Shaping a nanobody for a LysR domain protein

A lysine on a loop, with helices and short strands nearby, marks a patch on the target, a LysR domain-containing putative transcriptional regulator from Enterobacteriaceae. The binder is a 125-residue nanobody. All structures and binding effects described here are predicted by computation, and none is measured in a laboratory.

Target sequence: MINSNRPIINLDLELLRTFVAVADRKTFSAAAETICRTQSAVSQQMQRLEQLVGKELFIRHGCNKLLTEYGFQLLRYARKILDFNDEACQTLIFNHCTSLGIAQKIVSCKSTKLSPW

Starting nanobody: QVQLVESGGGLVQAGGSLRLACIASGRTLDGLEIAWFRQAPGKEREFVAAIIWFDGTTYYGESVKGRFTISRDNAKNTVYLQMNRLKPEDTAVYFCAAARIIIDGGYRPSDYDFWGQGTQVTVSS

Folding the sequences together gives this model.
């Protein structure tokens, strides 16, 4: 049997963070506030994520959107991927004397400071 | 298909407490949120509280914040509503309901796909 060659798909971490923010904040507008973007940008990111994975993550139901079963499964993986990314940043970029509060700062990763390499 | 059965209703004096239970069966609750609604005589069903099953995140209606606590027991497939400092205006039929996780929406009865039969709570003054 010949090995099947699957394309490599890289899930964009920024898209995953937006997706998790939407799920956590329960609205696109509240997610936008959390990540400092417009609601329009959040909507475009969710469309791009759906295109990347080839599945609907949200479905309209009356006046609401519901998280689809695939959306729920992706959410579980997204949390794990982001947690692992943030753990790596904590370990490799920031020191080990950190409190739980410093771990949250690492999760934001928004510094504009130049590294002294 | 999920089936929901409420219990724990009854008559209680103002200031008292009751604990409602909603036992779920028929499928895994992962990916669902479970809610309590209530309907007083002559009124529309009102959102009381909700819990997202897989991570335990909770939401409360404004009129019950600080007095009611929603919780879950994974082993028993059960959602509880602990109701403290009960008032006569809490008198209603309390319904357990379930839906897929709601995004960009309100907690309205039309958003929930599965419903229990309801349990009566009466708070006497």
């Amino acid at each position: 049997m010949i090995n099947s060659n699957r394309p490599i798909i890289n899930l964009d971490l920024e898209l995953l963070r937006t997706f998790v923010a939407v799920a956590d904040r329960k609205t696109f507008s509240a997610a936008a506030e959390t990540i400092c973007r417009t609601q329009s940008a959040v909507s475009q990111q969710m469309q791009r994520l759906e295109q990347l994975v080839g599945k609907e993550l949200f479905i309209r139901h009356g006046c609401n959107k519901l998280l689809t079963e695939y959306g729920f499964q992706l959410l579980r993986y997204a949390r794990k991927i982001l947690d692992f990314n943030d753990e790596a940043c904590q370990t490799l970029i920031f020191n080990h004397c950190t409190s739980l509060g410093i771990a949250q700062k690492i999760v934001s990763c928004k510094s504009t400071k130049l590294s002294p390499w | 298909q999920v089936q929901l059965v409420e219990s724990g209703g009854g008559l209680v004096q103002a200031g008292g407490s009751l604990r409602l239970a909603c036992i779920a069966s028929g499928r895994t609750l992962d990916g669902l949120e479970i809610a309590w609604f209530r309907q007083a005589p002559g009124k529309e069903r009102e959102f009381v509280a909700a819990i997202i099953w897989f991570d335990g995140t909770t939401y409360y209606g404004e009129s019950v914040k600080g007095r009611f606590t929603i919780s879950r027991d994974n082993a028993k497939n059960t959602v509880y509503l602990q109701m403290n400092r009960l008032k006569p205006e809490d008198t209603a039929v309390y319904f357990c309901a379930a839906a897929r996780i709601i995004i960009d929406g309100g907690y309205r009865p039309s958003d929930y796909d599965f419903w229990g039969q309801g349990t009566q709570v009466t708070v006497s003054s």

Residues are numbered sequentially along each chain, without an antibody scheme. Each step alters the current lead, the best design so far, and is compared with it. The starting nanobody has no reliably modelled position on the target.

Q: Is the binder predicted to be weaker or stronger with Asp104Glu?

A: Neither. This CDR3 substitution lengthens the side chain and keeps its negative charge. Neither version docks reliably, so there are no contacts to compare, and the starting design stays.

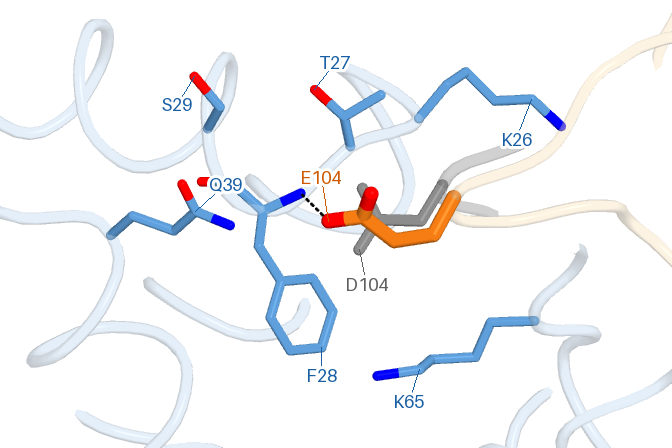
Asp104Glu near target Lys26, Thr27 and Phe28, with the old side chain gray, the new one orange and target residues blue. In every panel, a dashed line is a polar contact in that particular model; the text counts only contacts that most of the models share.

Q: Would Ile103Glu disrupt binding?

A: Yes, predicted binding is weaker, and Ile103 stays. A hydrophobic CDR3 side chain becomes an acid, which is costly to bury, but without a dependable pose that explanation is a guess.

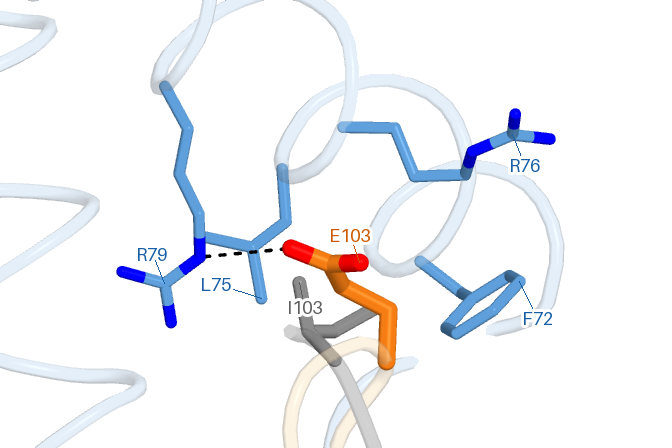
Ile103Glu near target Phe72, Leu75 and Arg79, with the old binder laid onto the new pose.

Q: With Asp111Gln, does the binder become less sticky toward the target?

A: Yes, less sticky in the model, so Asp111 remains. A longer, neutral amide replaces a CDR3 acid. Both poses are uncertain and cannot explain the decline.

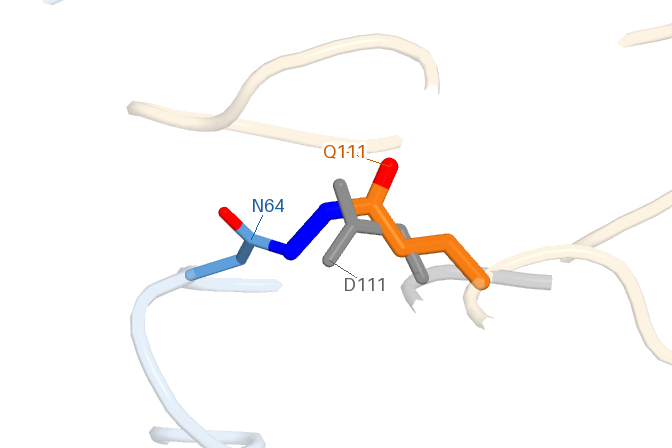
Asp111Gln beside target Asn64.

Q: Could Arg100Thr cost the binder some of its grip?

A: Yes, the predicted grip loosens, and the substitution is dropped. CDR3 gives up both reach and a positive charge, but no trustworthy contacts show whether either matters.

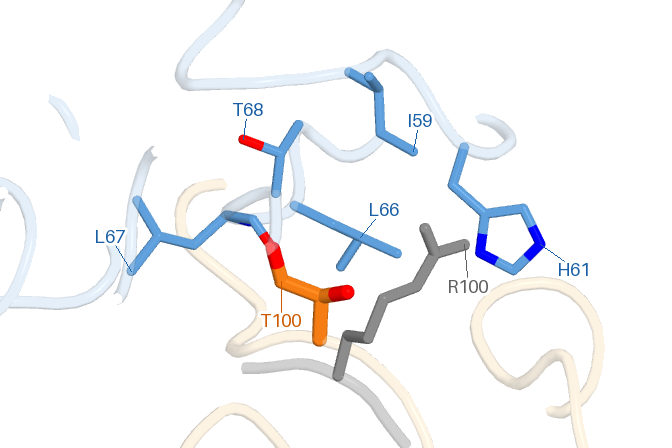
Arg100Thr with target His61, Leu66 and Leu67.

Q: Does the Ile103Thr variant bind more tightly than the current lead?

A: No, it is expected to bind less tightly and is set aside. Threonine keeps isoleucine's branching but is smaller and polar. Together with Ile103Glu, this suggests a preference for a hydrophobic side chain here, although the pose remains unsettled.

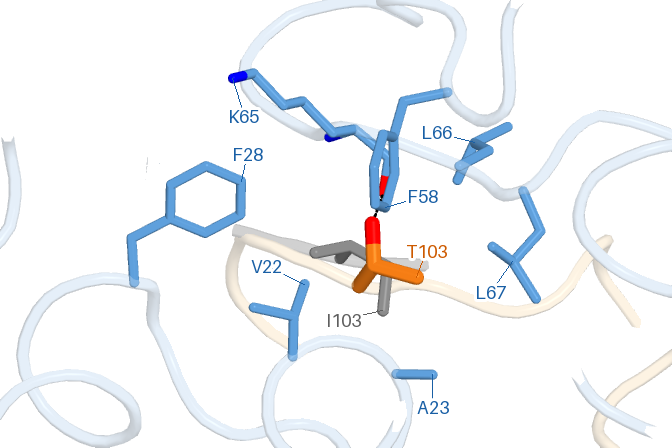
Ile103Thr among target Phe28, Phe58 and Lys65.

Q: Weaker or stronger: the binder with Asp104Tyr?

A: Weaker, by prediction, so the starting design is still the current lead. A bulky aromatic ring replaces a short acid, and again no reliable pose reveals why this hurts.

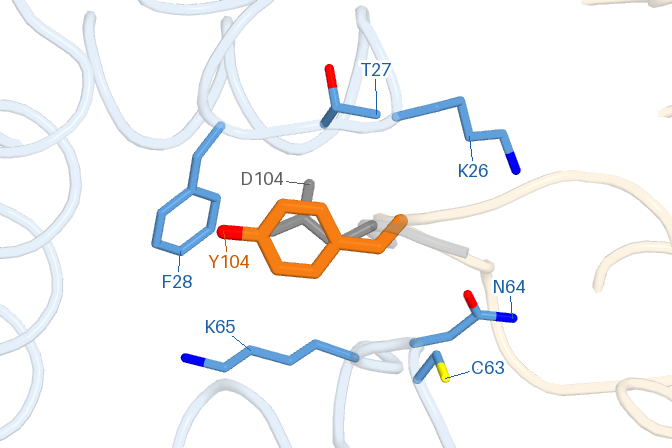
Asp104Tyr with target Lys26, Phe28 and Asn64.

Q: Would Phe54Tyr disrupt binding?

A: No, it enhances predicted binding, and a credible pose emerges. In CDR2, Tyr54 rests against the target's helical Phe72 and Leu75 and hydrogen-bonds to its Arg79. The only addition is a hydroxyl, which plausibly anchors the ring where a hydrophobic surface meets a polar partner. This variant becomes the current lead.

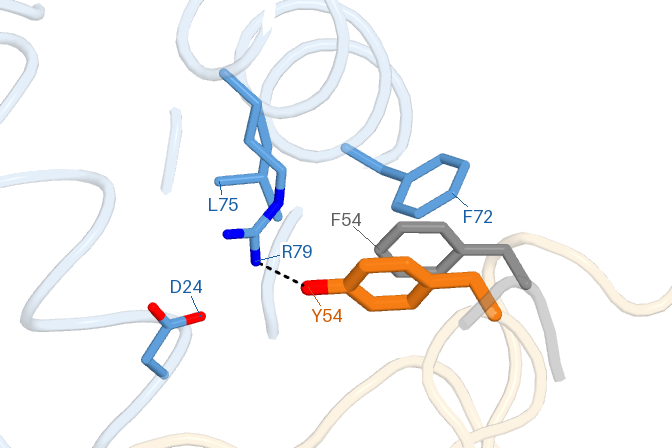
Phe54Tyr with target Phe72, Leu75 and Arg79.

Q: Does Ile101Thr make the binder less sticky?

A: Yes, far less sticky in the model. In CDR3, Ile101 forms a backbone hydrogen bond with target Leu67 and nestles against that residue and Phe72. With threonine, the pose becomes uncertain. Threonine could make the same backbone bond, so the loss of hydrophobic bulk is the likelier cause. Ile101 stays.

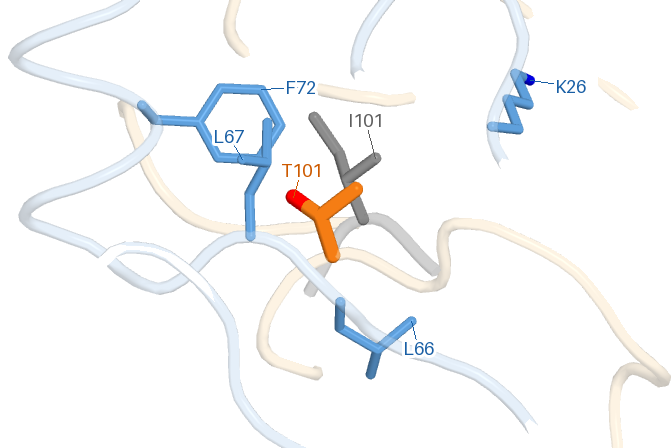
Ile101Thr with target Leu66, Leu67 and Phe72.

Q: Could Asp111Thr loosen the binder's grip?

A: No, the computed grip stays about as before. Thr111 keeps aspartate's hydrogen bond and packing with target Asn64 and also reaches Leu66. Elsewhere, binder Glu33 gains a salt bridge to target Lys26, while binder Ile103 trades target Lys26 and Phe28 for Ala23. Gains and losses appear to cancel, and the current lead keeps Asp111.

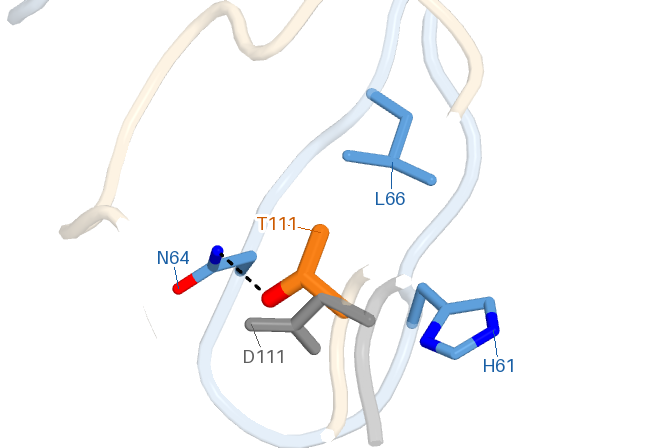
Asp111Thr with target His61, Asn64 and Leu66.

Q: Does the Arg100Leu variant bind more tightly than the current lead?

A: Yes, it is predicted to bind more tightly and is carried forward. Arg100 leans on target Leu66, whereas Leu100 meets both Leu66 and Glu69. Binder Asp111 gains a hydrogen bond to target His61, and binder Asp55 no longer sits near the like-charged target Asp24. Leucine probably suits the hydrophobic Leu66. The earlier threonine may be too short for this role, though that comparison lacks a settled pose.

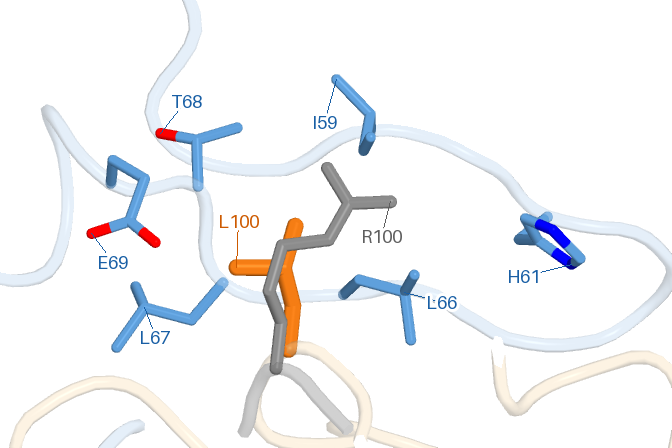
Arg100Leu with target His61, Leu66 and Glu69.

Q: Is the binder weaker or stronger with Leu100Pro and Ile102Asn?

A: Far weaker in the prediction, and neither is kept. In the current lead, Leu100 covers target Leu66 and Glu69, and binder Ile102 lies against target Asn64 and Leu66. The variant has no dependable pose. Proline may distort the CDR3 backbone, and asparagine may poorly suit a hydrophobic surface, but their effects cannot be separated.

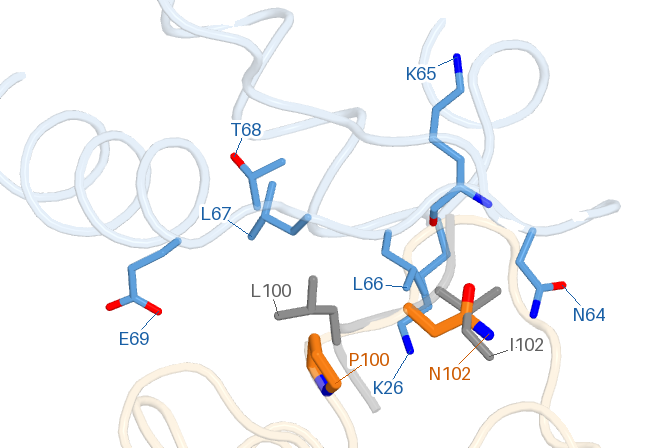
Leu100Pro and Ile102Asn with target Asn64, Leu66 and Glu69.

Q: Would Gly31Tyr with Asp104Glu disrupt binding?

A: Yes, modelled binding is badly disrupted, and the pair is discarded. In CDR1, Gly31 only grazes target Phe72, while Tyr31 presses against it and Glu69. Binder Glu104 retains aspartate's contacts with target Thr27 and Phe28, but its backbone bonds to Lys65 instead of Lys26. Binder Ile103 leaves both target lysines and meets Leu67. That shift of CDR3 may outweigh the new ring contacts. Asp104Glu alone is neutral only in the poorly placed starting design, so tyrosine cannot safely take all the blame.

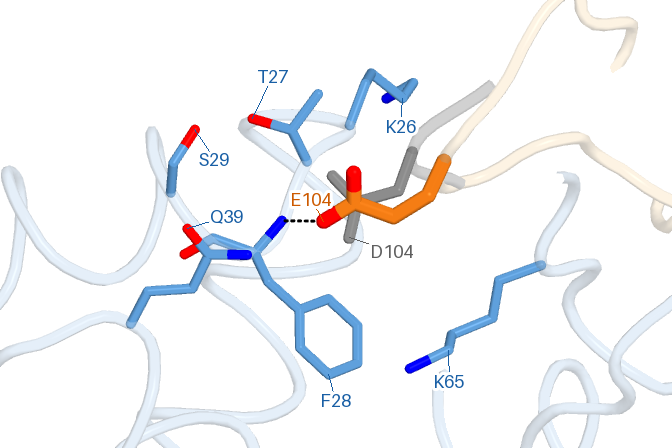
Asp104Glu with target Lys26, Phe28 and Lys65.

Q: With Asp104Gln and Gly106Arg, does the binder become less sticky?

A: Yes, it is expected to be much less sticky, so the current lead stands. Binder Asp104 hydrogen-bonds to the target backbone at Lys26 and Phe28, and the backbone of binder Gly106 bonds to target Asn64. The variant cannot be placed reliably. Removing an acid and adding a base near target Lys26 and Lys65 may be electrostatically unfavorable, and arginine may also crowd the loop.

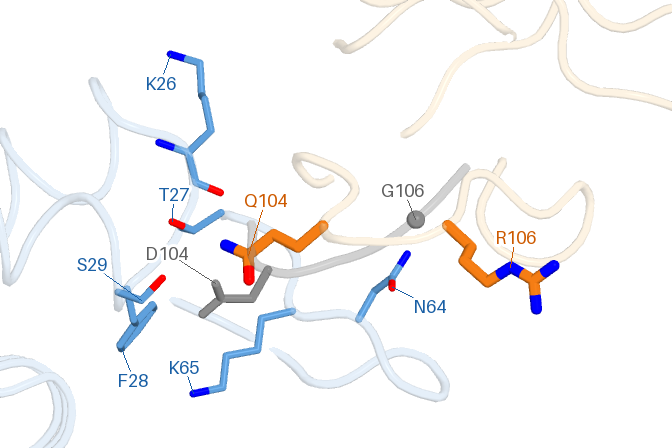
Asp104Gln and Gly106Arg near target Lys26, Asn64 and Lys65, with the variant laid onto the earlier design's pose.

Q: Could Asp30Leu and Ile52Arg cost the binder some grip?

A: Yes, the predicted grip loosens sharply, and both are rejected. In CDR1, Leu30 touches target Phe72 as aspartate does. In CDR2, Ile52 rests on target Lys26, whereas Arg52 bonds to the backbone of target Ala23 and brings a positive charge close to that lysine. The lysine loses its salt bridge with binder Asp55 and its contact with binder Ile103, though it gains partners including binder Glu33. Repulsion and rearrangement are plausible causes, but neither substitution is tested alone.

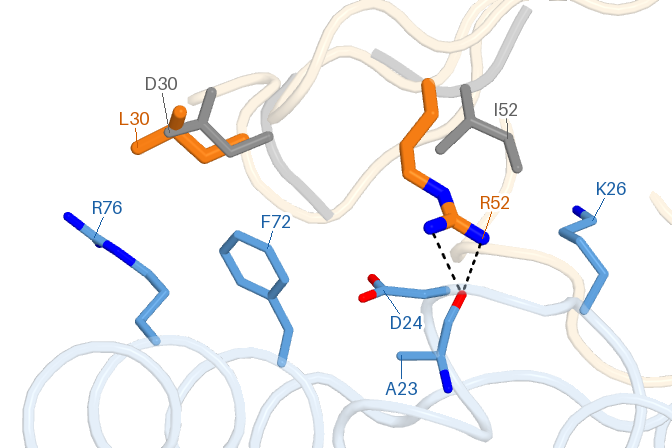
Asp30Leu and Ile52Arg with target Ala23, Lys26 and Phe72.

Q: Does the variant with Ile52Val and Gly106Asp bind more tightly than the current lead?

A: Yes, more tightly in the model, and it takes over as the current lead. The smaller Val52 still meets target Lys26, and binder Asp106 preserves the backbone bond to target Asn64. Binder Ile101 now reaches Lys26 too, and target His61 swaps binder Asp111 for Asp113. Against this, binder Ile103 loses target Lys65, and binder Asp55 again approaches target Asp24. Extra negative charge may suit the site's lysines, but the contacts do not clearly explain the gain.

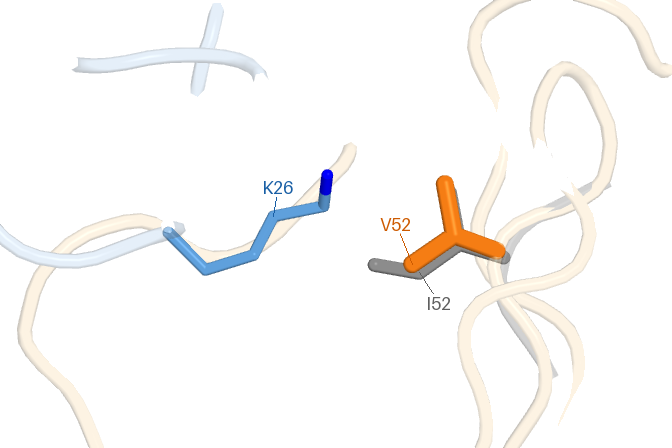
Ile52Val beside target Lys26.

Q: Weaker or stronger: the binder with Thr57Val and Ala99Gly?

A: Stronger, by prediction, and both are kept. Position 57 in CDR2 only brushes target Lys26 either way, and position 99 in CDR3 makes no lasting target contact. The effect therefore seems indirect, perhaps through the way the loops settle. Target Lys26 gains a hydrogen bond from binder Tyr54 and packing from binder Tyr59, and binder Ile103 regains target Lys65. Binder Ile101 and Asp113 lose target Phe72 and His61, respectively.

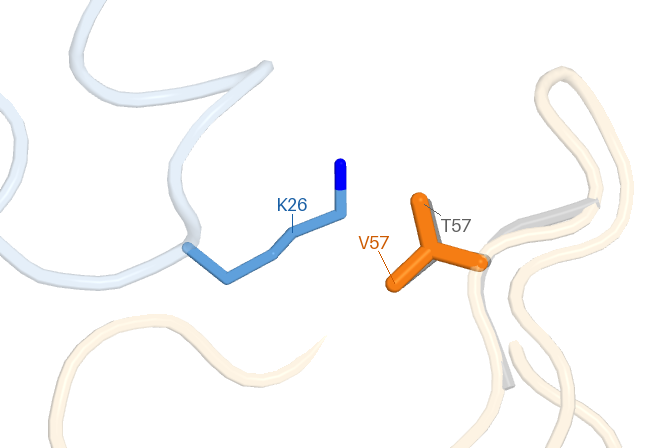
Thr57Val beside target Lys26.

Q: Would Ile101Tyr with Gly105Trp disrupt binding?

A: Yes, predicted binding suffers greatly, and neither is adopted. Binder Ile101 pairs with the target strand at Leu67, while binder Gly105 scarcely meets target Asn64. With two large rings in CDR3, no reliable pose remains. Crowding at the strand or loss of glycine's flexibility could be responsible.

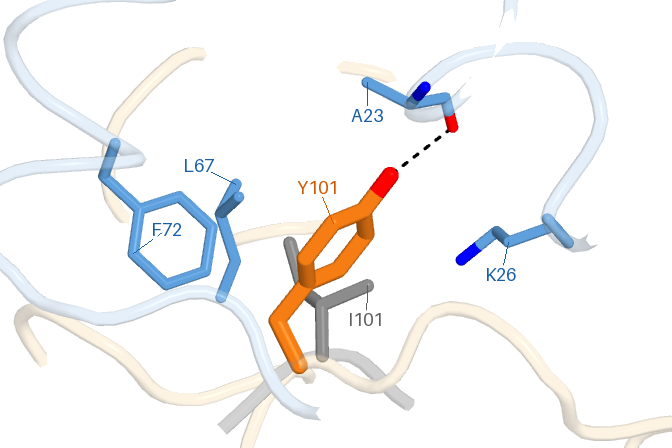
Ile101Tyr with target Lys26, Leu67 and Phe72.

The best design overall carries Ile52Val, Phe54Tyr, Thr57Val, Ala99Gly, Arg100Leu and Gly106Asp. It is predicted to bind far better than the start, with a confidently modelled interface.

Final sequence: QVQLVESGGGLVQAGGSLRLACIASGRTLDGLEIAWFRQAPGKEREFVAAIVWYDGVTYYGESVKGRFTISRDNAKNTVYLQMNRLKPEDTAVYFCAAGLIIIDGDYRPSDYDFWGQGTQVTVSS

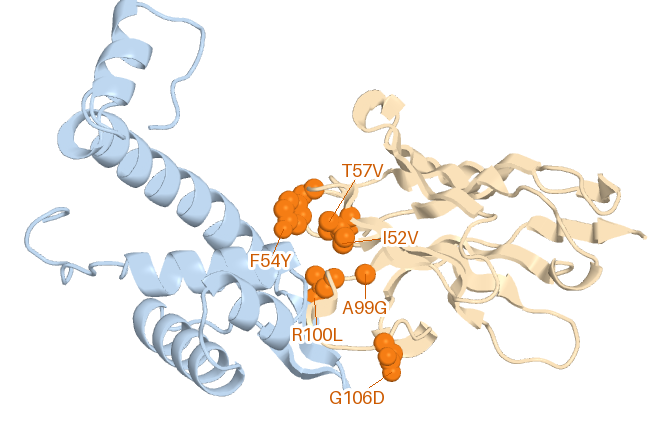
The final complex, with the target pale blue, the binder pale orange and side chains that differ from the start as orange spheres.

For this target, the predictions favor a CDR3 with aliphatic side chains at positions 100 to 103. Binder Leu100 and Ile102 cover target Leu66, Ile101 pairs with target Leu67, and Ile103 bonds to the backbone of target Lys65 while lying against Phe28 and Phe58. Short acids follow, with binder Asp104 holding the target loop from Lys26 to Phe28, and binder Asp106 and Asp111 engaging target Asn64.

In CDR2, they favor tyrosine at 54, which combines packing on target Phe72 and Leu75 with hydrogen bonds to Arg79 and Lys26. That lysine is surrounded by a modest hydrophobic side chain at binder position 52, the ring of Tyr59 and a salt bridge from Asp55. CDR1 adds a salt bridge from Arg27 to target Glu69.

The predictions disfavor polar replacements at binder positions 101 and 103. Less certainly, because the evidence comes from paired substitutions, they also disfavor new positive charge near the target's lysines, proline at 100, and bulky rings at 31, 101 or 105.